Recognition of a PadR family regulator by an antibody Fv

The starting design is an antibody Fv modelled against a PadR family transcriptional regulator from Deinococcus, where it covers a helical surface and the strands beside it.

Starting design: VH: EVQLQQSGVELVRAGSSVKMSCKASGYTSTDYLMNWVKQRPGQGLEWIGYNITGIDQIAYNEKFKGKTTLTVDKSSSTAYMQLRSLTSEDSAVYFCARGGSGPGPFASYYWGQGTTLTVSS VL: DIQMTQIPSSLSASLGDRVSISCRASQDINNFLNWYQQKPDGTIKLLIYFASKLASGVPSRFSGSGSGTDYSLTISNLEQEDIATYFCQQWKSNPWTFGGGTKLEIK

Target: MPVLGAQFHILFSLLDGEKHGYAIMKAVQEDTRGRLKLGPATLYTNLKKMLAQGLIAETEKEEQSERRRYYQLSDQGRTLVEDELQQLEATLNLARQRRITGA

All structures and outcomes are computed rather than measured, each change being judged by how a model rates the predicted interface. Binder residues carry H: or L: for the heavy or light chain, and target residues have no prefix. Numbering is sequential along each chain.

On the helical surface, H:F106 of CDR-H3 rests against Y22, M25, P40 and L43. CDR-H2 meets M25, K26 and P40, while L:F32, L:F50, L:W91 and L:W96 together cover P40, A41, Y44 and T45. Contacts with the strands are more polar: H:R98 forms a salt bridge with E66, and H:S29 a hydrogen bond with R68. Each design is made from and compared with the template, meaning the best design so far.

1. H:Y50F removes the hydroxyl from a CDR-H2 tyrosine that lies against P40. The design ranks worse, and the template stays. No reliable pose emerges, so a role for the hydroxyl can be inferred but not traced to a contact.

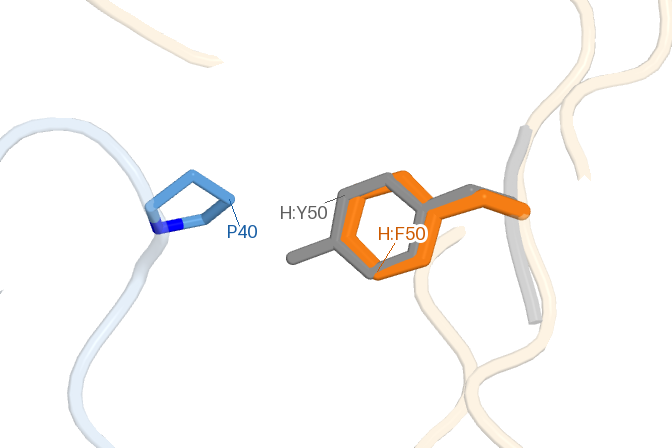
H:Y50F laid onto the earlier pose near P40, with the old side chain gray, the new one orange and the target's residues blue. Throughout, dashed lines are the polar contacts of just the one model drawn; a bond that most other predictions lack is treated as absent in the text.

2. H:Y32Q replaces a CDR-H1 tyrosine that only grazes Y22. The ranking hardly moves, and the replacement is not kept. Glutamine brushes Y22 and R68, while H:F106 loses contact with L43. The ring appears to contribute little in this template.

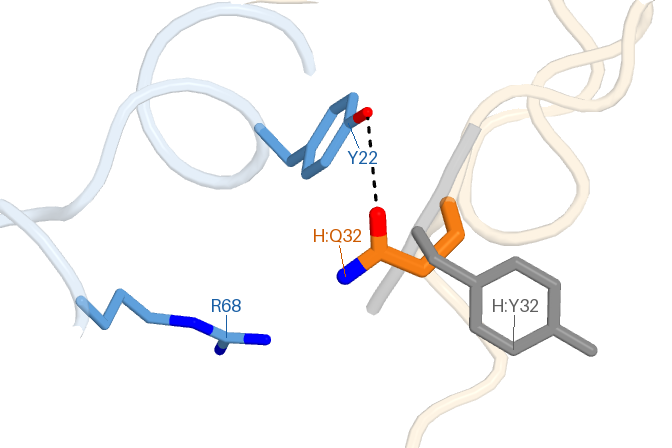
H:Y32Q with Y22 and R68.

3. H:I52N puts an amide in CDR-H2 where isoleucine presses on M25. It is expected to reduce affinity greatly and is dropped. The model cannot place this design with confidence, but a polar group is plausibly a poor partner for the nonpolar methionine side chain.

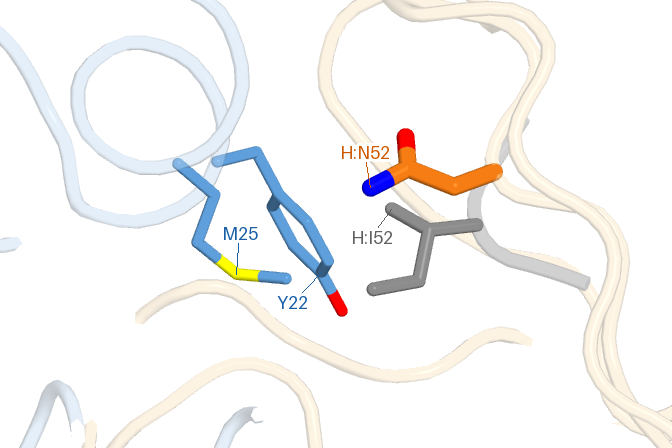
H:I52N with Y22 and M25.

4. H:L33Q exchanges the CDR-H1 leucine resting on Y22 for glutamine. The result ranks worse, so leucine remains. The pose is uncertain, and a preference for hydrocarbon against the tyrosine ring is only an inference.

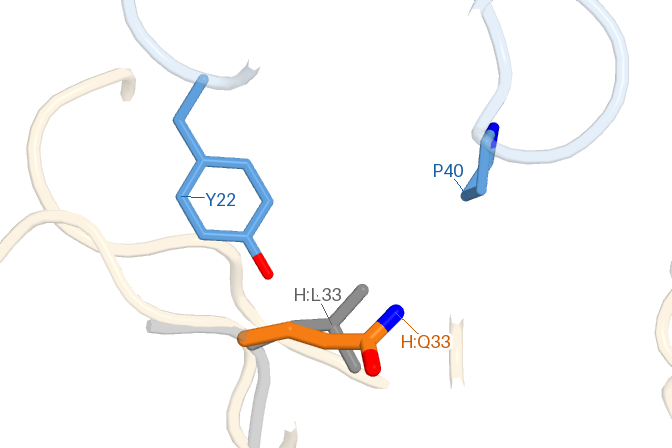
H:L33Q with Y22 and P40.

5. L:W91D replaces the CDR-L3 tryptophan that spans P40, A41 and Y44. This design ranks far worse and is set aside. It has no dependable pose. Aspartate probably cannot cover the surface that the indole does, and burying its charge would be costly.

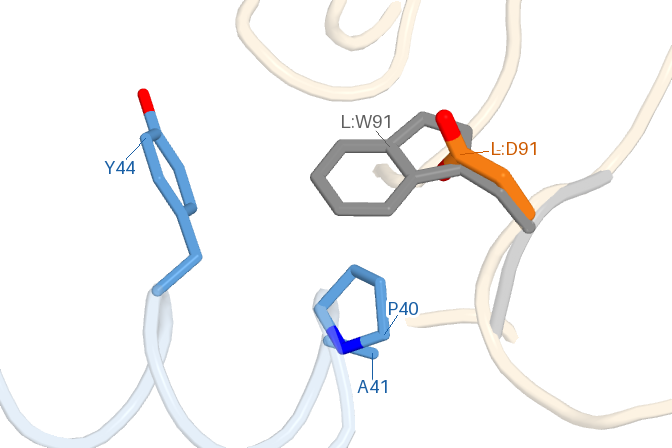
L:W91D laid onto the earlier pose, with P40, A41 and Y44.

6. H:Y110G removes a CDR-H3 side chain that just reaches E66. Predicted affinity is about the same, and the template is unchanged. Glycine makes no lasting target contact, H:Y109 settles against E66, and H:F106 loses M25 and L43. The neighboring tyrosine may partly offset these losses.

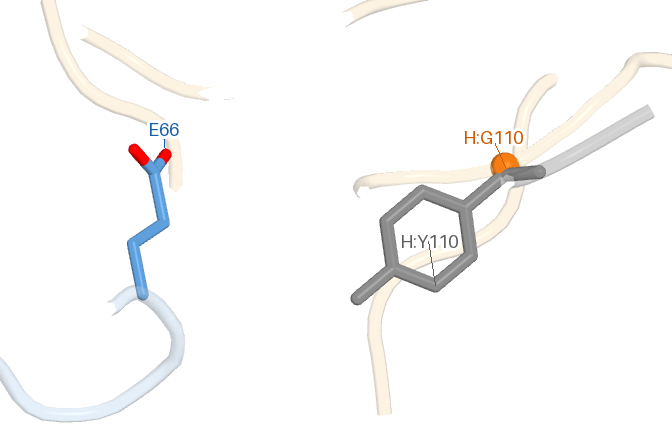
H:Y110G with E66.

7. H:I55V trims one carbon from a CDR-H2 residue lying on M25 and K26. The design ranks better and becomes the template. Valine keeps both contacts, and its backbone gains a hydrogen bond to Q29. The shorter side chain may let the loop sit closer to the helix.

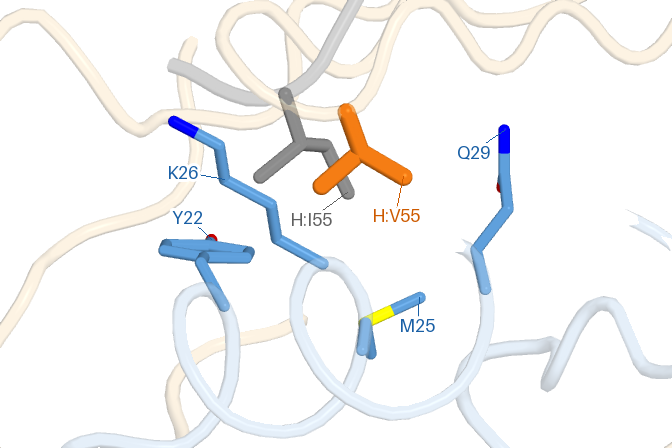
H:I55V with Y22, M25, K26 and Q29.

8. H:Y110N places asparagine at the position where tyrosine skims E66. The replacement is expected to reduce affinity and is not adopted. Asparagine finds no steady partner on the target, and L:K53 comes near R69, another positive charge. Since glycine is tolerated in the earlier template, this repulsion is a likelier cause than loss of the ring alone.

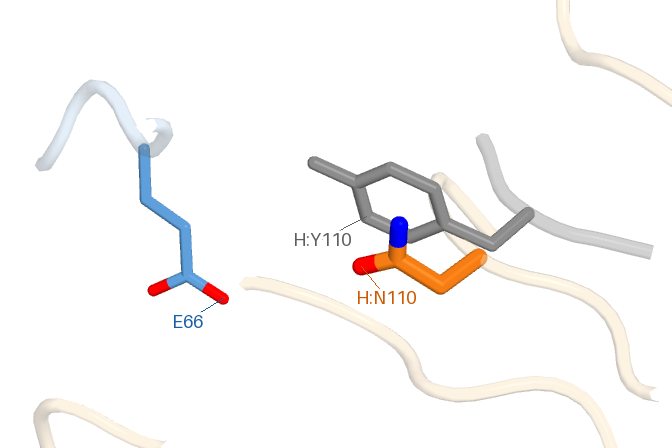
H:Y110N with E66.

9. H:P105I replaces a CDR-H3 proline that leans on Y44 and hydrogen bonds to Y22 through its backbone. It is expected to enhance affinity and joins H:I55V in the template. Isoleucine keeps the hydrogen bond and now lies against Y22, which also gains packing from H:Y32 and a hydrogen bond from the H:L33 backbone. Fuller enclosure of this target tyrosine probably explains the gain.

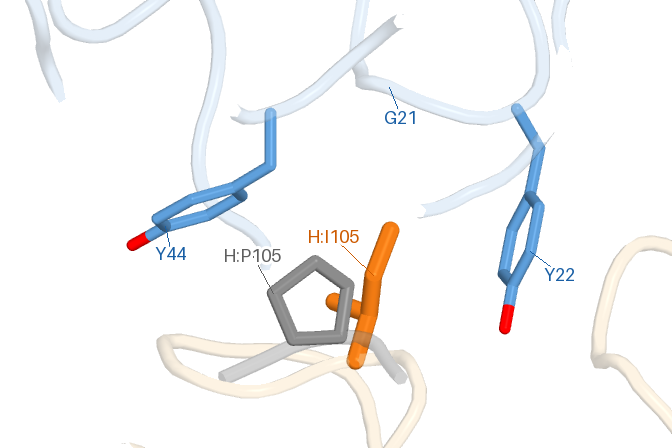
H:P105I with G21, Y22 and Y44.

10. H:G102T adds a branched side chain to a CDR-H3 glycine whose backbone hydrogen bonds to that of R67. The design ranks worse, and glycine stays. Threonine contacts R69 in place of H:P103, and the H:D31 backbone bonds to R68. The R67 bond disappears, however, and Y22 loses its H:Y32 packing and its H:I105 hydrogen bond. Making room for a side chain seems to shift the loop.

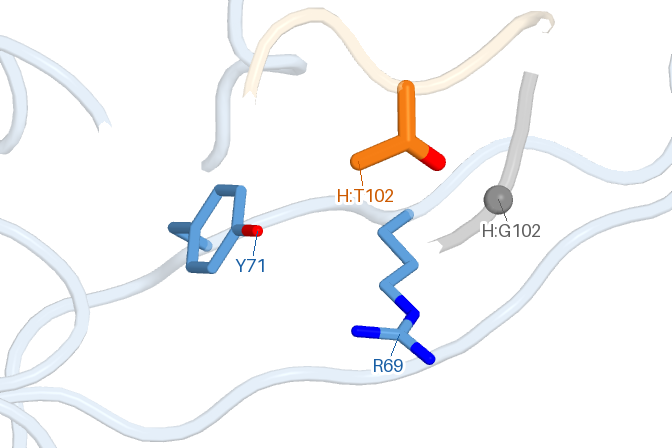
H:G102T with R69 and Y71, the earlier binder laid onto the new pose.

11. H:F106E puts a carboxylate where phenylalanine sits among Y22, M25, P40 and L43. It ranks worse than the template and is discarded. Glutamate holds no stable target contact, and although H:Q57 gains a hydrogen bond to Q29, H:Y32 and H:L33 lose interactions with Y22. This largely nonpolar patch appears to suit a ring better than a charge.

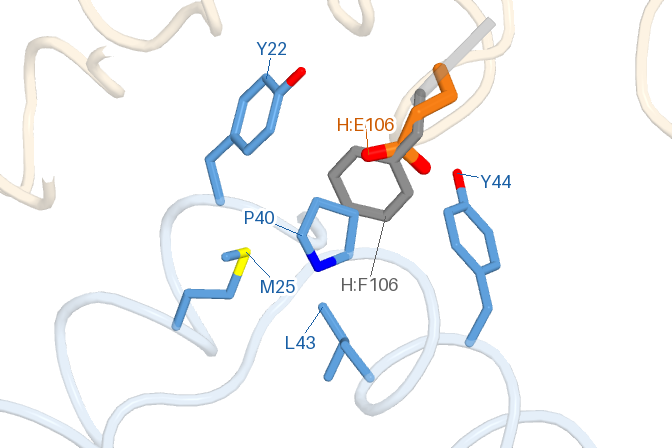
H:F106E with Y22, M25, P40, L43 and Y44.

12. L:F32V shrinks a CDR-L1 residue that covers A41 and Y44. The two designs rank about level, so the template keeps phenylalanine. Valine only brushes A41 and T45, while H:S101 loses its packing on E66 and H:I105 its hydrogen bond to Y22. The contacts do not explain why these losses cost so little.

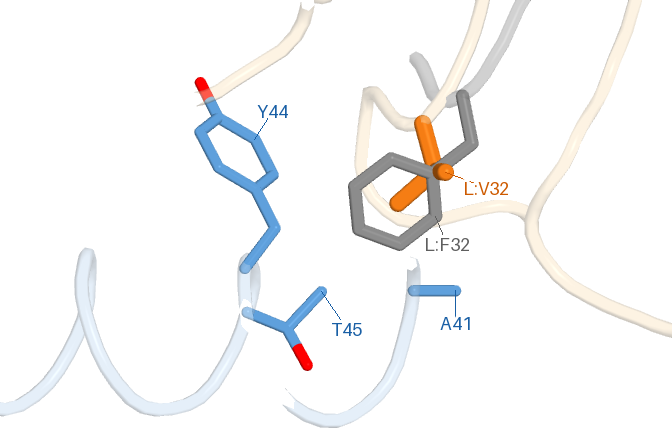
L:F32V with A41, Y44 and T45.

13. H:G102M gives a long, flexible side chain to the glycine paired with the R67 backbone. This is expected to reduce affinity, and the template stands. Methionine reaches E60, R67 and R69, but the backbone pairing goes, H:R98 approaches the like-charged R68, and Y22 loses interactions with H:Y32, H:L33 and H:I105. As with threonine, the new packing probably fails to repay the disturbance of the loop.

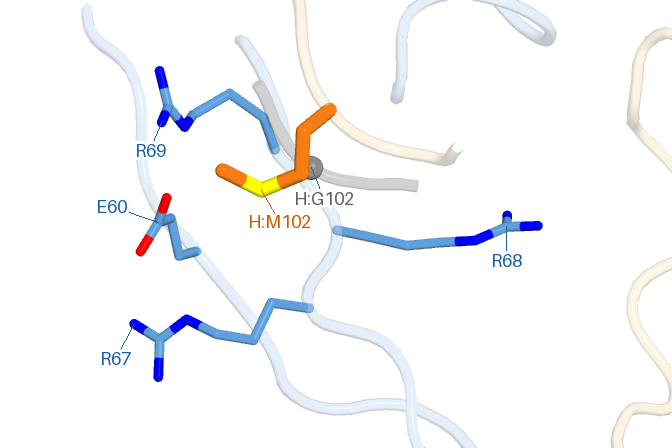
H:G102M with E60, R67, R68 and R69.

14. H:S101E replaces a CDR-H3 serine that lies against E66 and R68 and hydrogen bonds to E66 and the R67 backbone. The design ranks worse and is not carried forward. Glutamate still contacts R68 but makes neither hydrogen bond, and its charge sits close to that of E66. Both repulsion and added bulk may contribute.

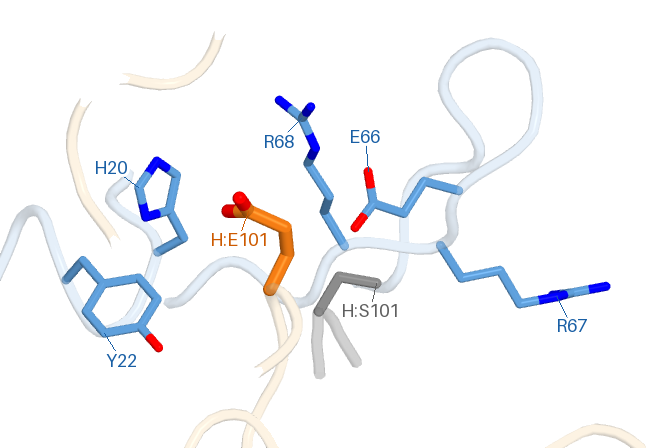
H:S101E with H20, Y22, E66, R67 and R68.

15. H:Y27K changes a CDR-H1 tyrosine that in this template lightly touches Q64 and E66. Lysine ranks worse, so tyrosine is retained. The new side chain only grazes Q64, the H:S29 backbone gains a hydrogen bond to Q64, and H:Y32 no longer rests on Y22. The direct contacts explain little, though the ring may help to shape CDR-H1.

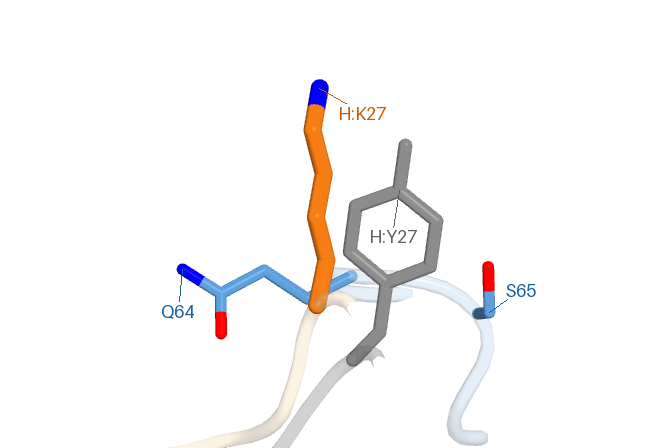
H:Y27K with Q64 and S65.

16. H:P103D substitutes aspartate for a CDR-H3 proline lying against R69. The replacement is expected to enhance affinity and enters the template. Aspartate keeps the R69 contact, and its backbone hydrogen bonds to Y44, against which H:I105 and H:F106 now also settle. The H:Y32 packing on Y22 and the H:S101 bond to E66 are lost. A negative charge may suit the nearby arginine, but no salt bridge is modelled, and a closer fit around Y44 seems the likelier reason.

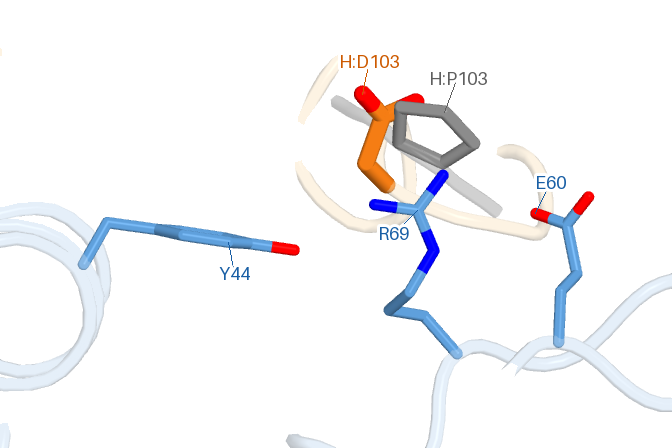
H:P103D with Y44, E60 and R69.

17. H:S101L puts leucine in place of the serine, which now has only glancing contact with E66 and R67. The design ranks worse, and serine remains. Leucine lies against Q64 and E66, its backbone bonds to E66 and R68, and CDR-H2 gains contacts with Y22, Q29 and P40. Lost in exchange are the H:R98 salt bridge to E66, the H:V55 contact with M25 and the H:L33 bond to Y22. Taken with the glutamate result, this suggests that the position suits a small residue.

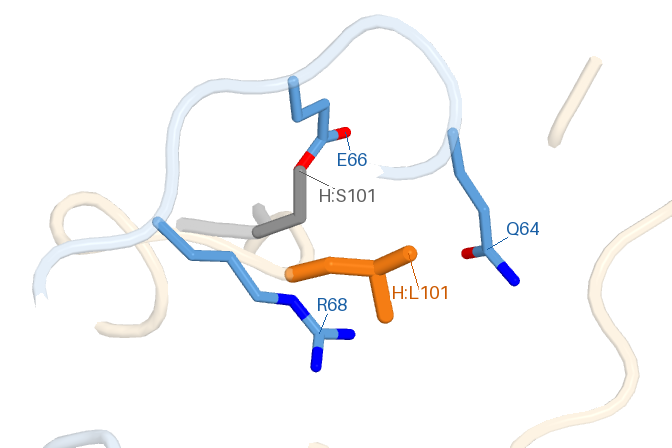
H:S101L with Q64, E66 and R68, the earlier binder laid onto the new pose.

The best design overall is H:I55V + H:P103D + H:P105I. It ranks far better than the starting design, and its interface is predicted with confidence.

Final design: VH: EVQLQQSGVELVRAGSSVKMSCKASGYTSTDYLMNWVKQRPGQGLEWIGYNITGVDQIAYNEKFKGKTTLTVDKSSSTAYMQLRSLTSEDSAVYFCARGGSGDGIFASYYWGQGTTLTVSS VL: DIQMTQIPSSLSASLGDRVSISCRASQDINNFLNWYQQKPDGTIKLLIYFASKLASGVPSRFSGSGSGTDYSLTISNLEQEDIATYFCQQWKSNPWTFGGGTKLEIK

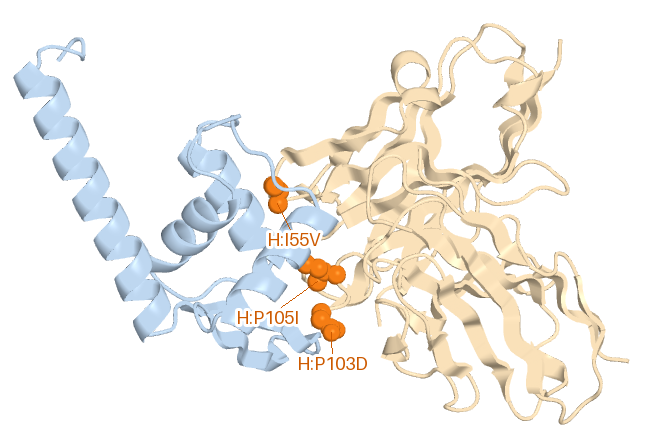
The final complex, with the target pale blue, the binder pale orange and the side chains of H:I55V + H:P103D + H:P105I as orange spheres.

Against this target, the predictions favor nonpolar cover over Y22, M25, P40 and Y44. Aromatic side chains supply it at H:F106, L:W91 and H:Y50, where tyrosine is preferred to phenylalanine. Aliphatic ones supply it at H:L33, H:I52, H:V55 and H:I105. Beside the strands, the predictions favor small residues: serine at H:101, glycine at H:102 to pair with the R67 backbone, and aspartate at H:103 next to R69 and Y44. At the margin, H:32 tolerates glutamine and L:32 valine, H:110 accepts glycine but not asparagine in the templates tried, and H:27 prefers tyrosine to lysine. The changes to avoid are polar or charged replacements on the nonpolar patch, like charges brought together near E66, R68 and R69, and extra bulk at H:101 or H:102, even when it adds contacts.